# Side-chain changes in a minibinder against EnhB

The target is the bacterial enhanced entry protein EnhB.

Target sequence: MKKFYFMIMVFFSTSIFAIEKFPTFCQISGIHFGKDGVLLYAQHTAKPRLYAIKNKSHKAIWLTHQKKNPSASAGWDSQLMPNHWSVILLTDRNFDLQCHFQSKTGRMKAVSCVNFLSVCQFNDFSSKHPIDGGYWVVENVLFSALTPRMHARGFES

Starting binder sequence: MPTIKIMTIQFNGRDVEVRLEVTDPDNYETARVLSARDLETGRDIPVDKFVAGVIAFFANRQKDQ

This is the structural model for those sequences.
């Protein structure tokens, strides 16, 4: 009786798990996701706050802010590509950030941020420049560029 | 009857002059974008269906002063 043995040649491409990395000292605790958006708020005082935001979906997301006064909402729109990061500085007590996809026809469609964003807050930071308002410190960069771009804008965490 | 509306919107961090054909005065999201011009550079912005969709959305949000 002849013994058959097979050698199964298993090609292990080493599965390098791309563990989602958060920026150093950026905490996810205290981030509040609503039905369609995320509320970025100061718990007790409206002091300057710095958030990192990642698009973890496979589609581009338009990040928007809506306020009663349309002029106060203008200029906050930012497009965030898949796996890209943005960093926002906020000085208002409350900031409602909303998420949209575009349909095949180009129409903007509101989507739930909780399913498509990762958001964290830097627990401490410094700025070379006086802070007198909020703005997008870094927009739409891959993770490796995030800290260098923040440093170029005068921010360290 | 459609109305031609010219307005300046903020879009992607810029002031953009847009011409819209508006059929619903209460909702510009379905408006046809006829042209867009970047006011910083003075150059026309090419308008495909995706650019038009974004412009109409922000025009709708910014139509109330």
């Amino acid at each position: 009786m002849k013994k058959f043995y097979f050698m199964i040649m298993v090609f292990f491409s080493t599965s390098i798990f791309a563990i989602e990395k958060f920026p150093t000292f950026c905490q996810i605790s205290g981030i509040h996701f609503g039905k369609d958006g995320v509320l970025l708020y100061a718990q007790h005082t409206a002091k300057p706050r710095l958030y990192a935001i990642k698009n973890k979906s496979h589609k581009a997301i338009w990040l928007t802010h809506q306020k009663k006064n349309p002029s106060a909402s203008a200029g906050w729109d930012s497009q965030l590509m898949p796996n890209h990061w943005s960093v926002i500085l906020l000085t208002d007590r409350n900031f409602d950030l909303q998420c949209h996809f575009q349909s095949k026809t180009g129409r903007m469609k509101a989507v739930s941020c909780v399913n498509f964003l990762s958001v964290c807050q830097f627990n401490d930071f410094s700025s070379k420049h006086p802070i007198d308002g909020g703005y997008w410190v870094v927009e739409n960069v891959l993770f490796s560029a995030l800290t260098p771009r923040m440093h170029a804008r005068g921010f360290e965490s | 009857m459609p109305t031609i509306k010219i307005m300046t919107i903020q879009f992607n961090g810029r002031d953009v002059e847009v011409r819209l054909e508006v059929t619903d005065p209460d909702n510009y999201e379905t408006a046809r974008v006829l042209s867009a011009r970047d006011l910083e550079t003075g150059r026309d912005i090419p308008v495909d269906k995706f650019v038009a969709g974004v412009i109409a959305f922000f025009a709708n949000r910014q139509k109330d002063q």

All structures, and all verdicts on whether a change strengthens, weakens or maintains binding, are computed rather than measured.

## The binder helix and positions around it

Design 1 applies Phe50→Asp + Arg61→Asp to the starting binder, the first template. Phe50 lies against target Gln102 and Gly106, with a backbone hydrogen bond to Gln102, while Arg61 hydrogen-bonds to target Gln98 and the His65 backbone. The pair is predicted to hurt binding. The binder shifts pose: Asp50 only grazes target Tyr41, and Asp61 forms a salt bridge with target Lys67 but sits near the like-charged target Asp36. Either change could be responsible.

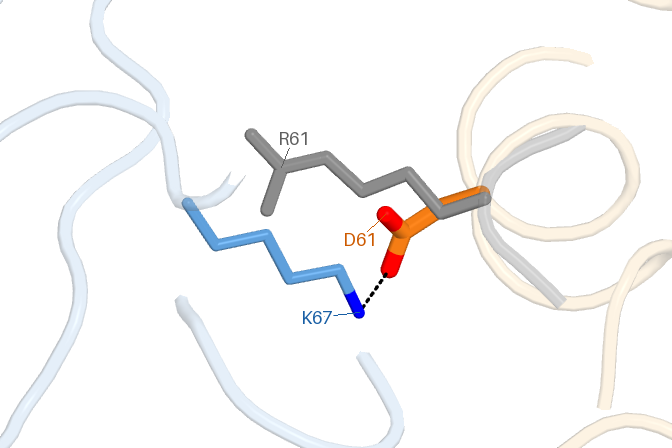
Arg61→Asp near target Lys67, with the old binder overlaid on the new pose; in close-ups the old side chain is gray, the new one orange and target residues blue. In every panel, a dashed line is a polar contact in that particular model; a bond that most other predictions lack is treated as absent in the text.

Design 2 combines Arg32→Lys + Gln62→Arg. Arg32, on the binder's third strand, has no lasting target contact, and helical Gln62 just brushes target Pro70. Relative to the template, predicted binding improves, and both changes are kept. Neither new side chain touches the target steadily, so the contacts do not explain the gain.

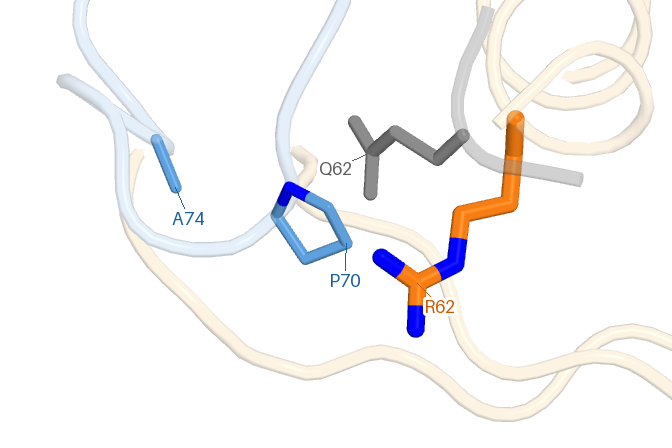
Gln62→Arg, with target Pro70 and Ala74.

Design 3, Arg61→Gln, replaces the arginine that hydrogen-bonds to target His65 and Gln98. The model suggests a looser binder than the template. Gln61 only skims target His65, Gln66 and Pro70, probably because it lacks the reach and charge of arginine.

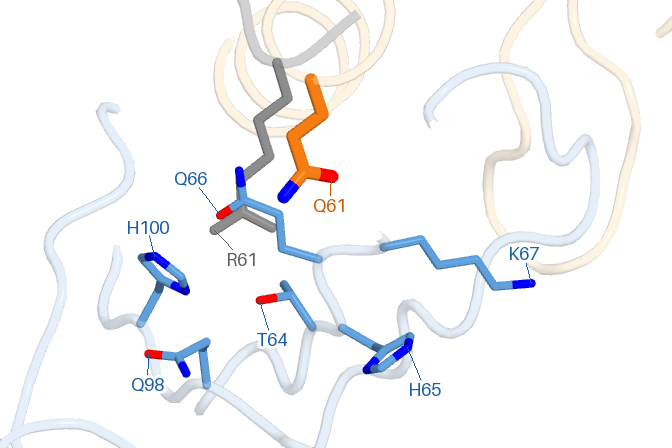
Arg61→Gln, with target His65, Lys67 and Gln98.

Design 4, Phe50→His + Phe57→Ile, alters the ring beside target Gln102 and Gly106 and the ring resting on target His100 and Met108. Computed binding worsens sharply. No reliable bound arrangement emerges; a more polar ring at 50 and a smaller side chain at 57 could each weaken the packing.

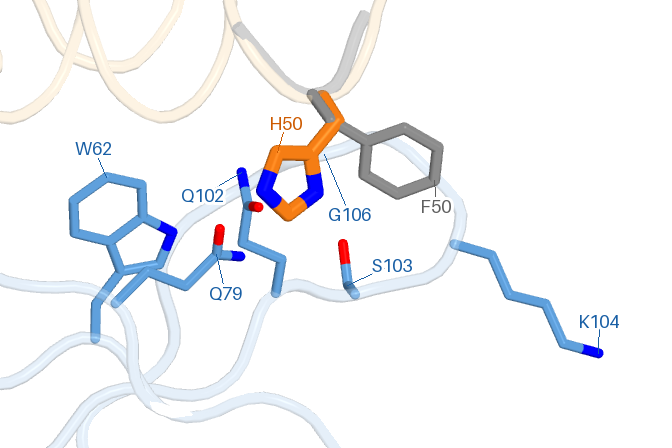
Phe50→His overlaid on the template's pose, with target Gln102, Lys104 and Gly106.

## The target face bearing Trp62, Gln102 and Met108

Design 5, Phe11→Tyr, concerns a residue on the binder's first strand that lightly touches target Trp62. With this change the modelled complex strengthens, and Tyr11 joins the template. The tyrosine settles against Trp62, so fuller aromatic contact is the likely benefit.

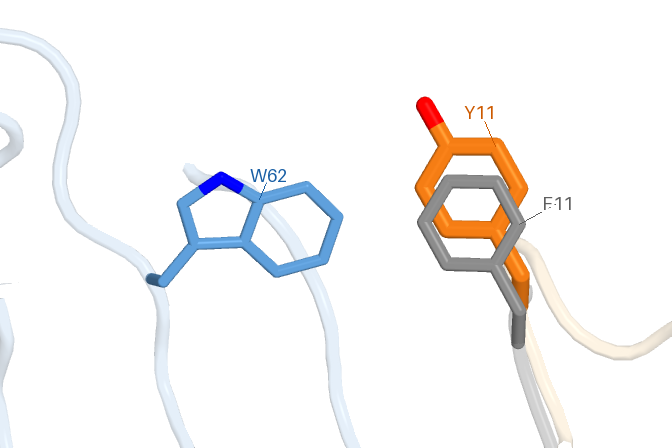
Phe11→Tyr, with target Trp62.

Design 6 is Lys49→His + Phe57→Arg. Helical Lys49 hydrogen-bonds to the backbone of target Lys104 and leans on target Thr105, while Phe57 covers target His100 and Met108. The pair is expected to hurt binding badly. The binder cannot be placed with confidence. Histidine may fall short of the Lys104 backbone, and arginine brings charge to a site suited to a nonpolar ring.

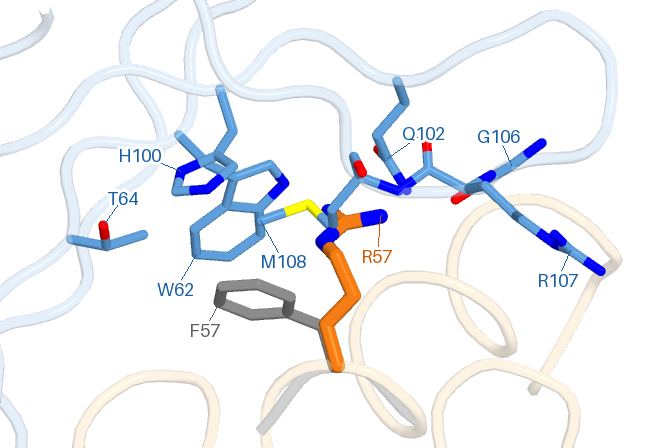
Phe57→Arg overlaid on the template's pose, with target His100 and Met108.

Design 7, Phe57→Val, changes only the residue over target His100 and Met108. Against the template, predicted binding deteriorates greatly. Again there is no dependable pose. Valine is nonpolar but small, which suggests that this site needs the breadth of a ring as well as hydrophobicity.

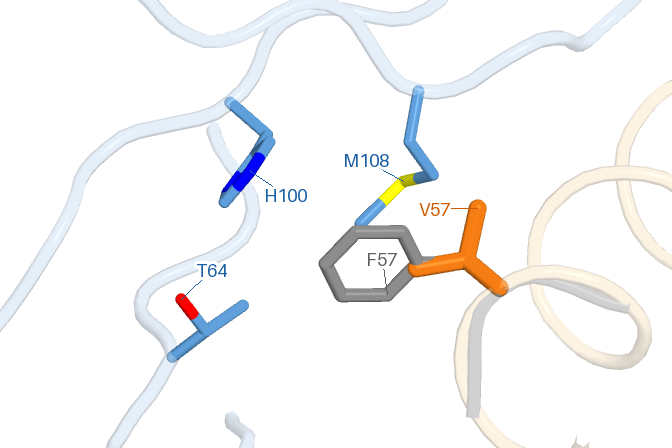
Phe57→Val overlaid on the template's pose, with target Thr64, His100 and Met108.

Design 8, Phe50→Lys + Phe58→Tyr, alters the contact with target Gln102 and Gly106 along with a helical ring lying on target Trp62 and Asp77. The binder is predicted to be far looser. Its position becomes uncertain, and the loss of the ring at 50 cannot be separated from the added hydroxyl at 58.

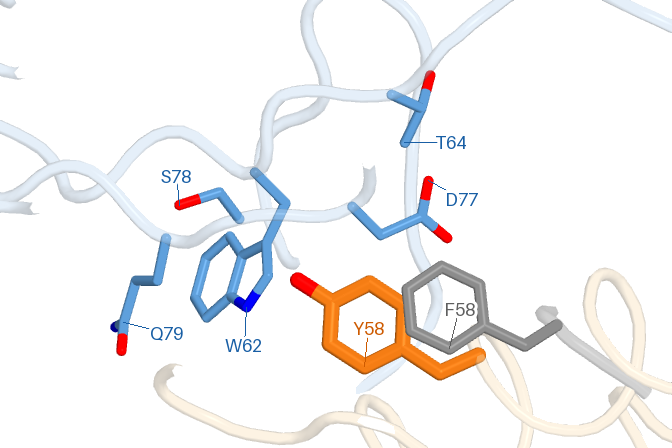
Phe58→Tyr, with target Trp62, Thr64 and Asp77.

Design 9, Val54→Ala, trims a helical side chain that presses on target Trp62. Modelled binding improves, and Ala54 enters the template. Alanine still meets Trp62, and binder Lys49 gains packing against target Lys104. The smaller side chain may let the helix seat more snugly.

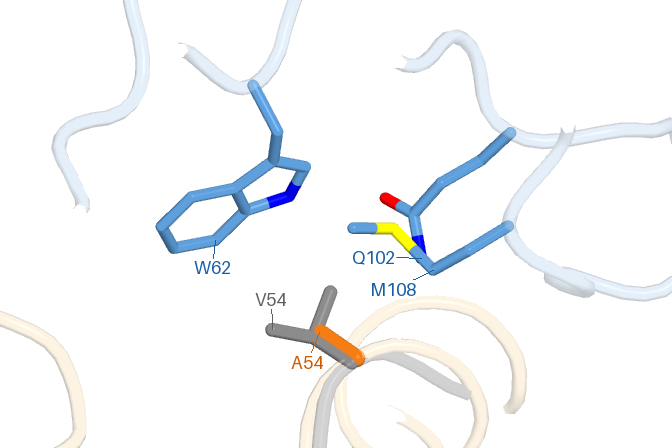
Val54→Ala, with target Trp62, Gln102 and Met108.

Design 10, Ala54→Gln + Phe58→Trp, enlarges two residues that contact target Trp62, the second also touching target Asp77. The predicted complex weakens greatly. Both keep those contacts, Gln54 adds a hydrogen bond to target Gln102, and other helix residues pick up target Lys104 and Thr64. However, binder Tyr11 leaves Trp62, and binder Lys49 loses its packing on target Lys104 and Thr105. The combined bulk probably disturbs the fit by more than the new contacts repay.

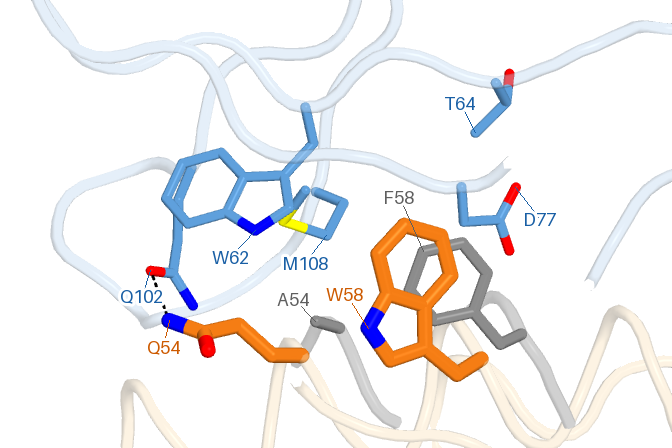
Ala54→Gln + Phe58→Trp, with target Trp62, Asp77 and Gln102.

Design 11 makes Phe50→Asp alone, at the ring against target Gln102 and Gly106. It is predicted to hurt binding severely. No convincing pose is found. Aspartate could still offer the backbone hydrogen bond, so the likely cost is the exchange of a broad nonpolar surface for a small charged group.

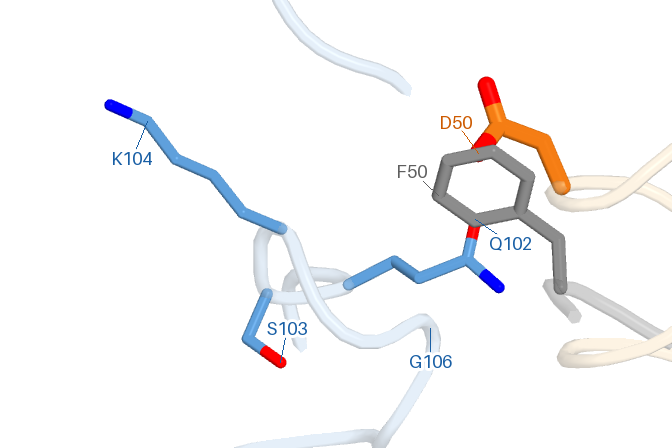
Phe50→Asp, with target Gln102, Lys104 and Gly106.

## The target's Lys104–Arg107 turn and His65–Asp77 loop

Design 12, Thr30→Met, lengthens a binder loop residue in faint contact with target Arg107. Predicted binding stays about level with the template, which is retained. Met30 does lie against Arg107, but this apparently peripheral contact adds little.

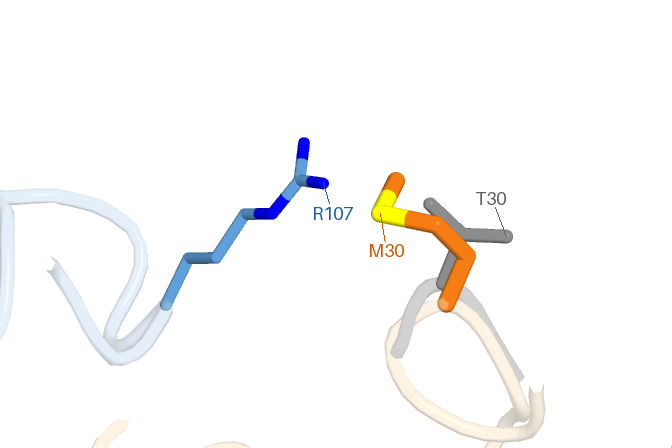
Thr30→Met, with target Arg107.

Design 13 is Thr30→Tyr + Lys49→Ser. Thr30 grazes target Arg107, while Lys49 lies along target Lys104 and Thr105 and bonds to the Lys104 backbone. The binder is likely looser, according to the model. Tyr30 rests on Arg107, but Ser49 loses the hydrogen bond and hardly reaches the turn. The shortened side chain is a plausible cause, though tyrosine may contribute.

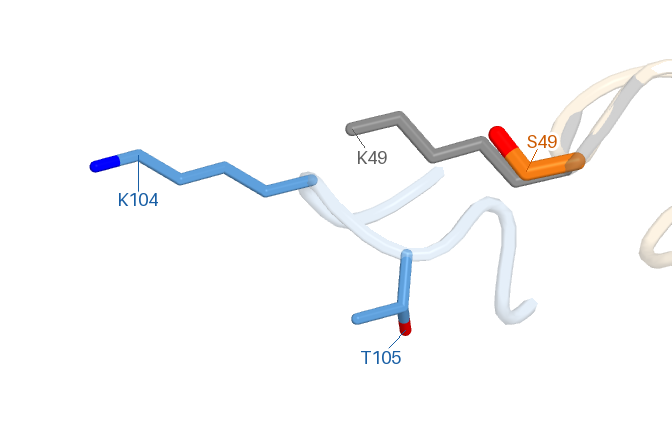
Lys49→Ser, with target Lys104 and Thr105.

Design 14 is Tyr11→Lys + Arg61→Lys. Tyr11 contacts target Trp62; in the current template, Arg61 hydrogen-bonds to target His65, lies against His65 and Lys67, and forms a salt bridge with target Asp77. Computed binding worsens greatly. No trustworthy pose remains. Lysine removes the ring at 11 and offers fewer hydrogen-bonding options at 61, and either could matter.

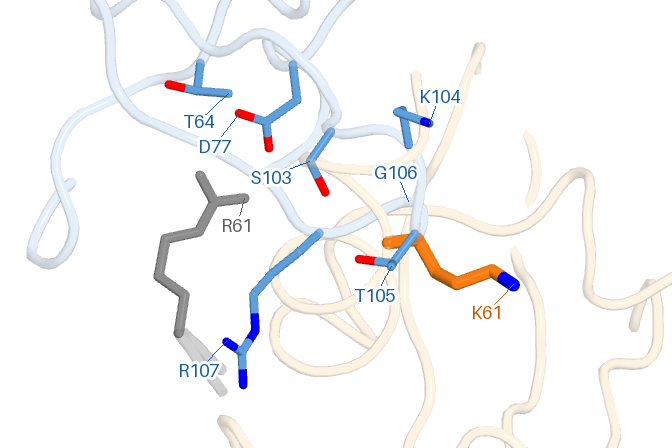
Arg61→Lys overlaid on the template's pose, with target Thr64 and Asp77 among the residues drawn.

Design 15, Gly53→Met, adds a side chain where the helix passes close to target Gln102, Gly106 and Met108, scarcely touching them. The modelled complex becomes much weaker. The binder has no well-defined placement, suggesting too little room for methionine.

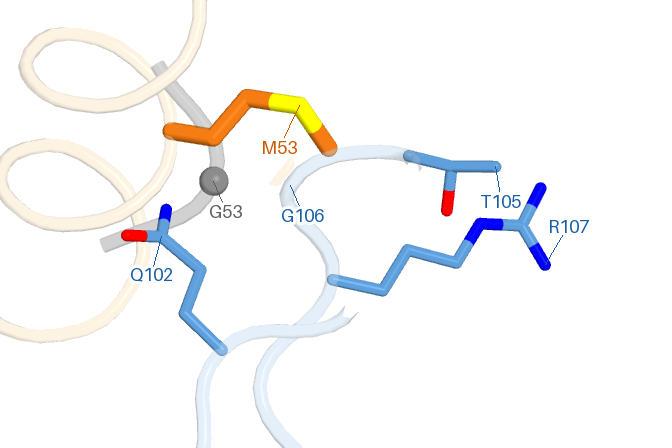
Gly53→Met, with target Gln102, Thr105, Gly106 and Arg107.

Design 16, Gln10→Val, alters a first-strand residue resting on target Ala74. It leaves predicted binding about the same, and the template keeps Gln10. Valine also meets Ala74, so this contact seems not to need the amide.

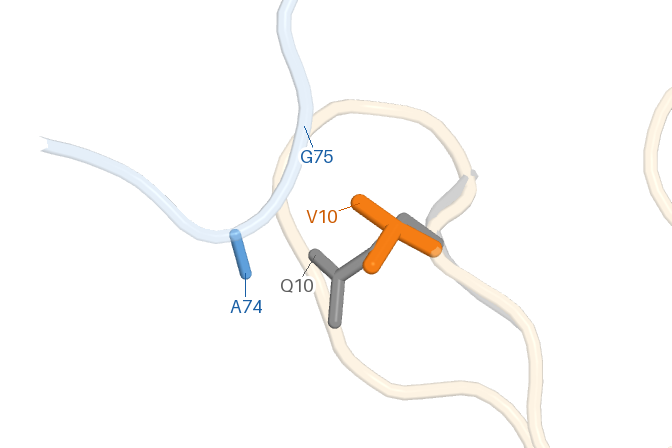
Gln10→Val, with target Ala74 and Gly75.

Design 17, Gly53→Leu, returns to the glycine that skims target Gln102, Gly106 and Met108. Relative to the template, expected binding deteriorates sharply. As with methionine, no credible pose results, consistent with a gap too narrow for a bulky side chain.

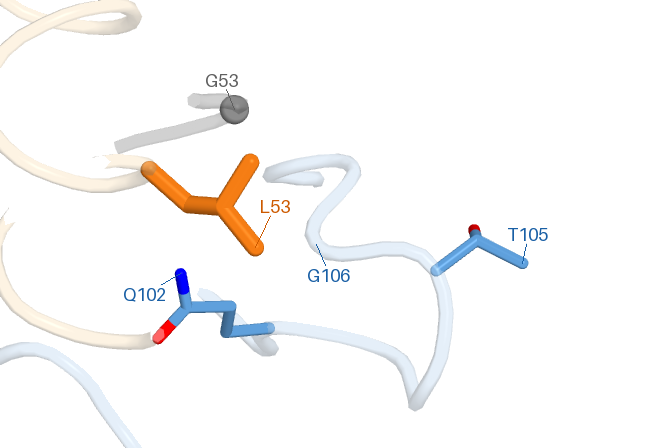
Gly53→Leu, with target Gln102, Thr105 and Gly106.

## The whole interface

The best binder is design 9, carrying Phe11→Tyr + Arg32→Lys + Val54→Ala + Gln62→Arg. It is predicted to bind far better than the starting binder, with a confidently modelled interface that also includes a salt bridge from binder Asp64 to target Lys67.

Final binder sequence: MPTIKIMTIQYNGRDVEVRLEVTDPDNYETAKVLSARDLETGRDIPVDKFVAGAIAFFANRRKDQ

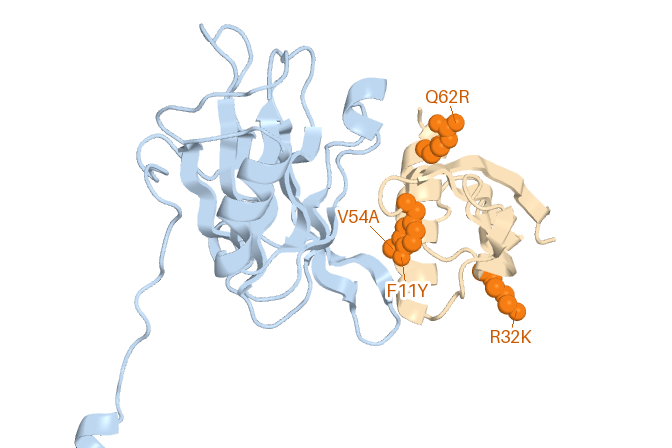
The final complex, with the target pale blue, the binder pale orange and side chains that differ from the start as orange spheres.

The predictions favor a binder helix with aromatic rings at 50, against target Gln102 and Gly106, and at 57, over target His100 and Met108. Between them, small residues suit best: glycine at 53 and alanine at 54. Target Trp62 is met by binder Ala54, Tyr11 and Phe58, although position 58 is never varied alone.

On the flanks, the predictions favor long, positively charged side chains: binder Arg61 for target His65 and Asp77 and, less certainly, binder Lys49 for the target Lys104 backbone. Binder position 10 tolerates valine and position 30 methionine, without gain. The changes to avoid are replacing the ring at 50 or 57, shortening Arg61, adding bulk at 53, and enlarging 54 and 58 together.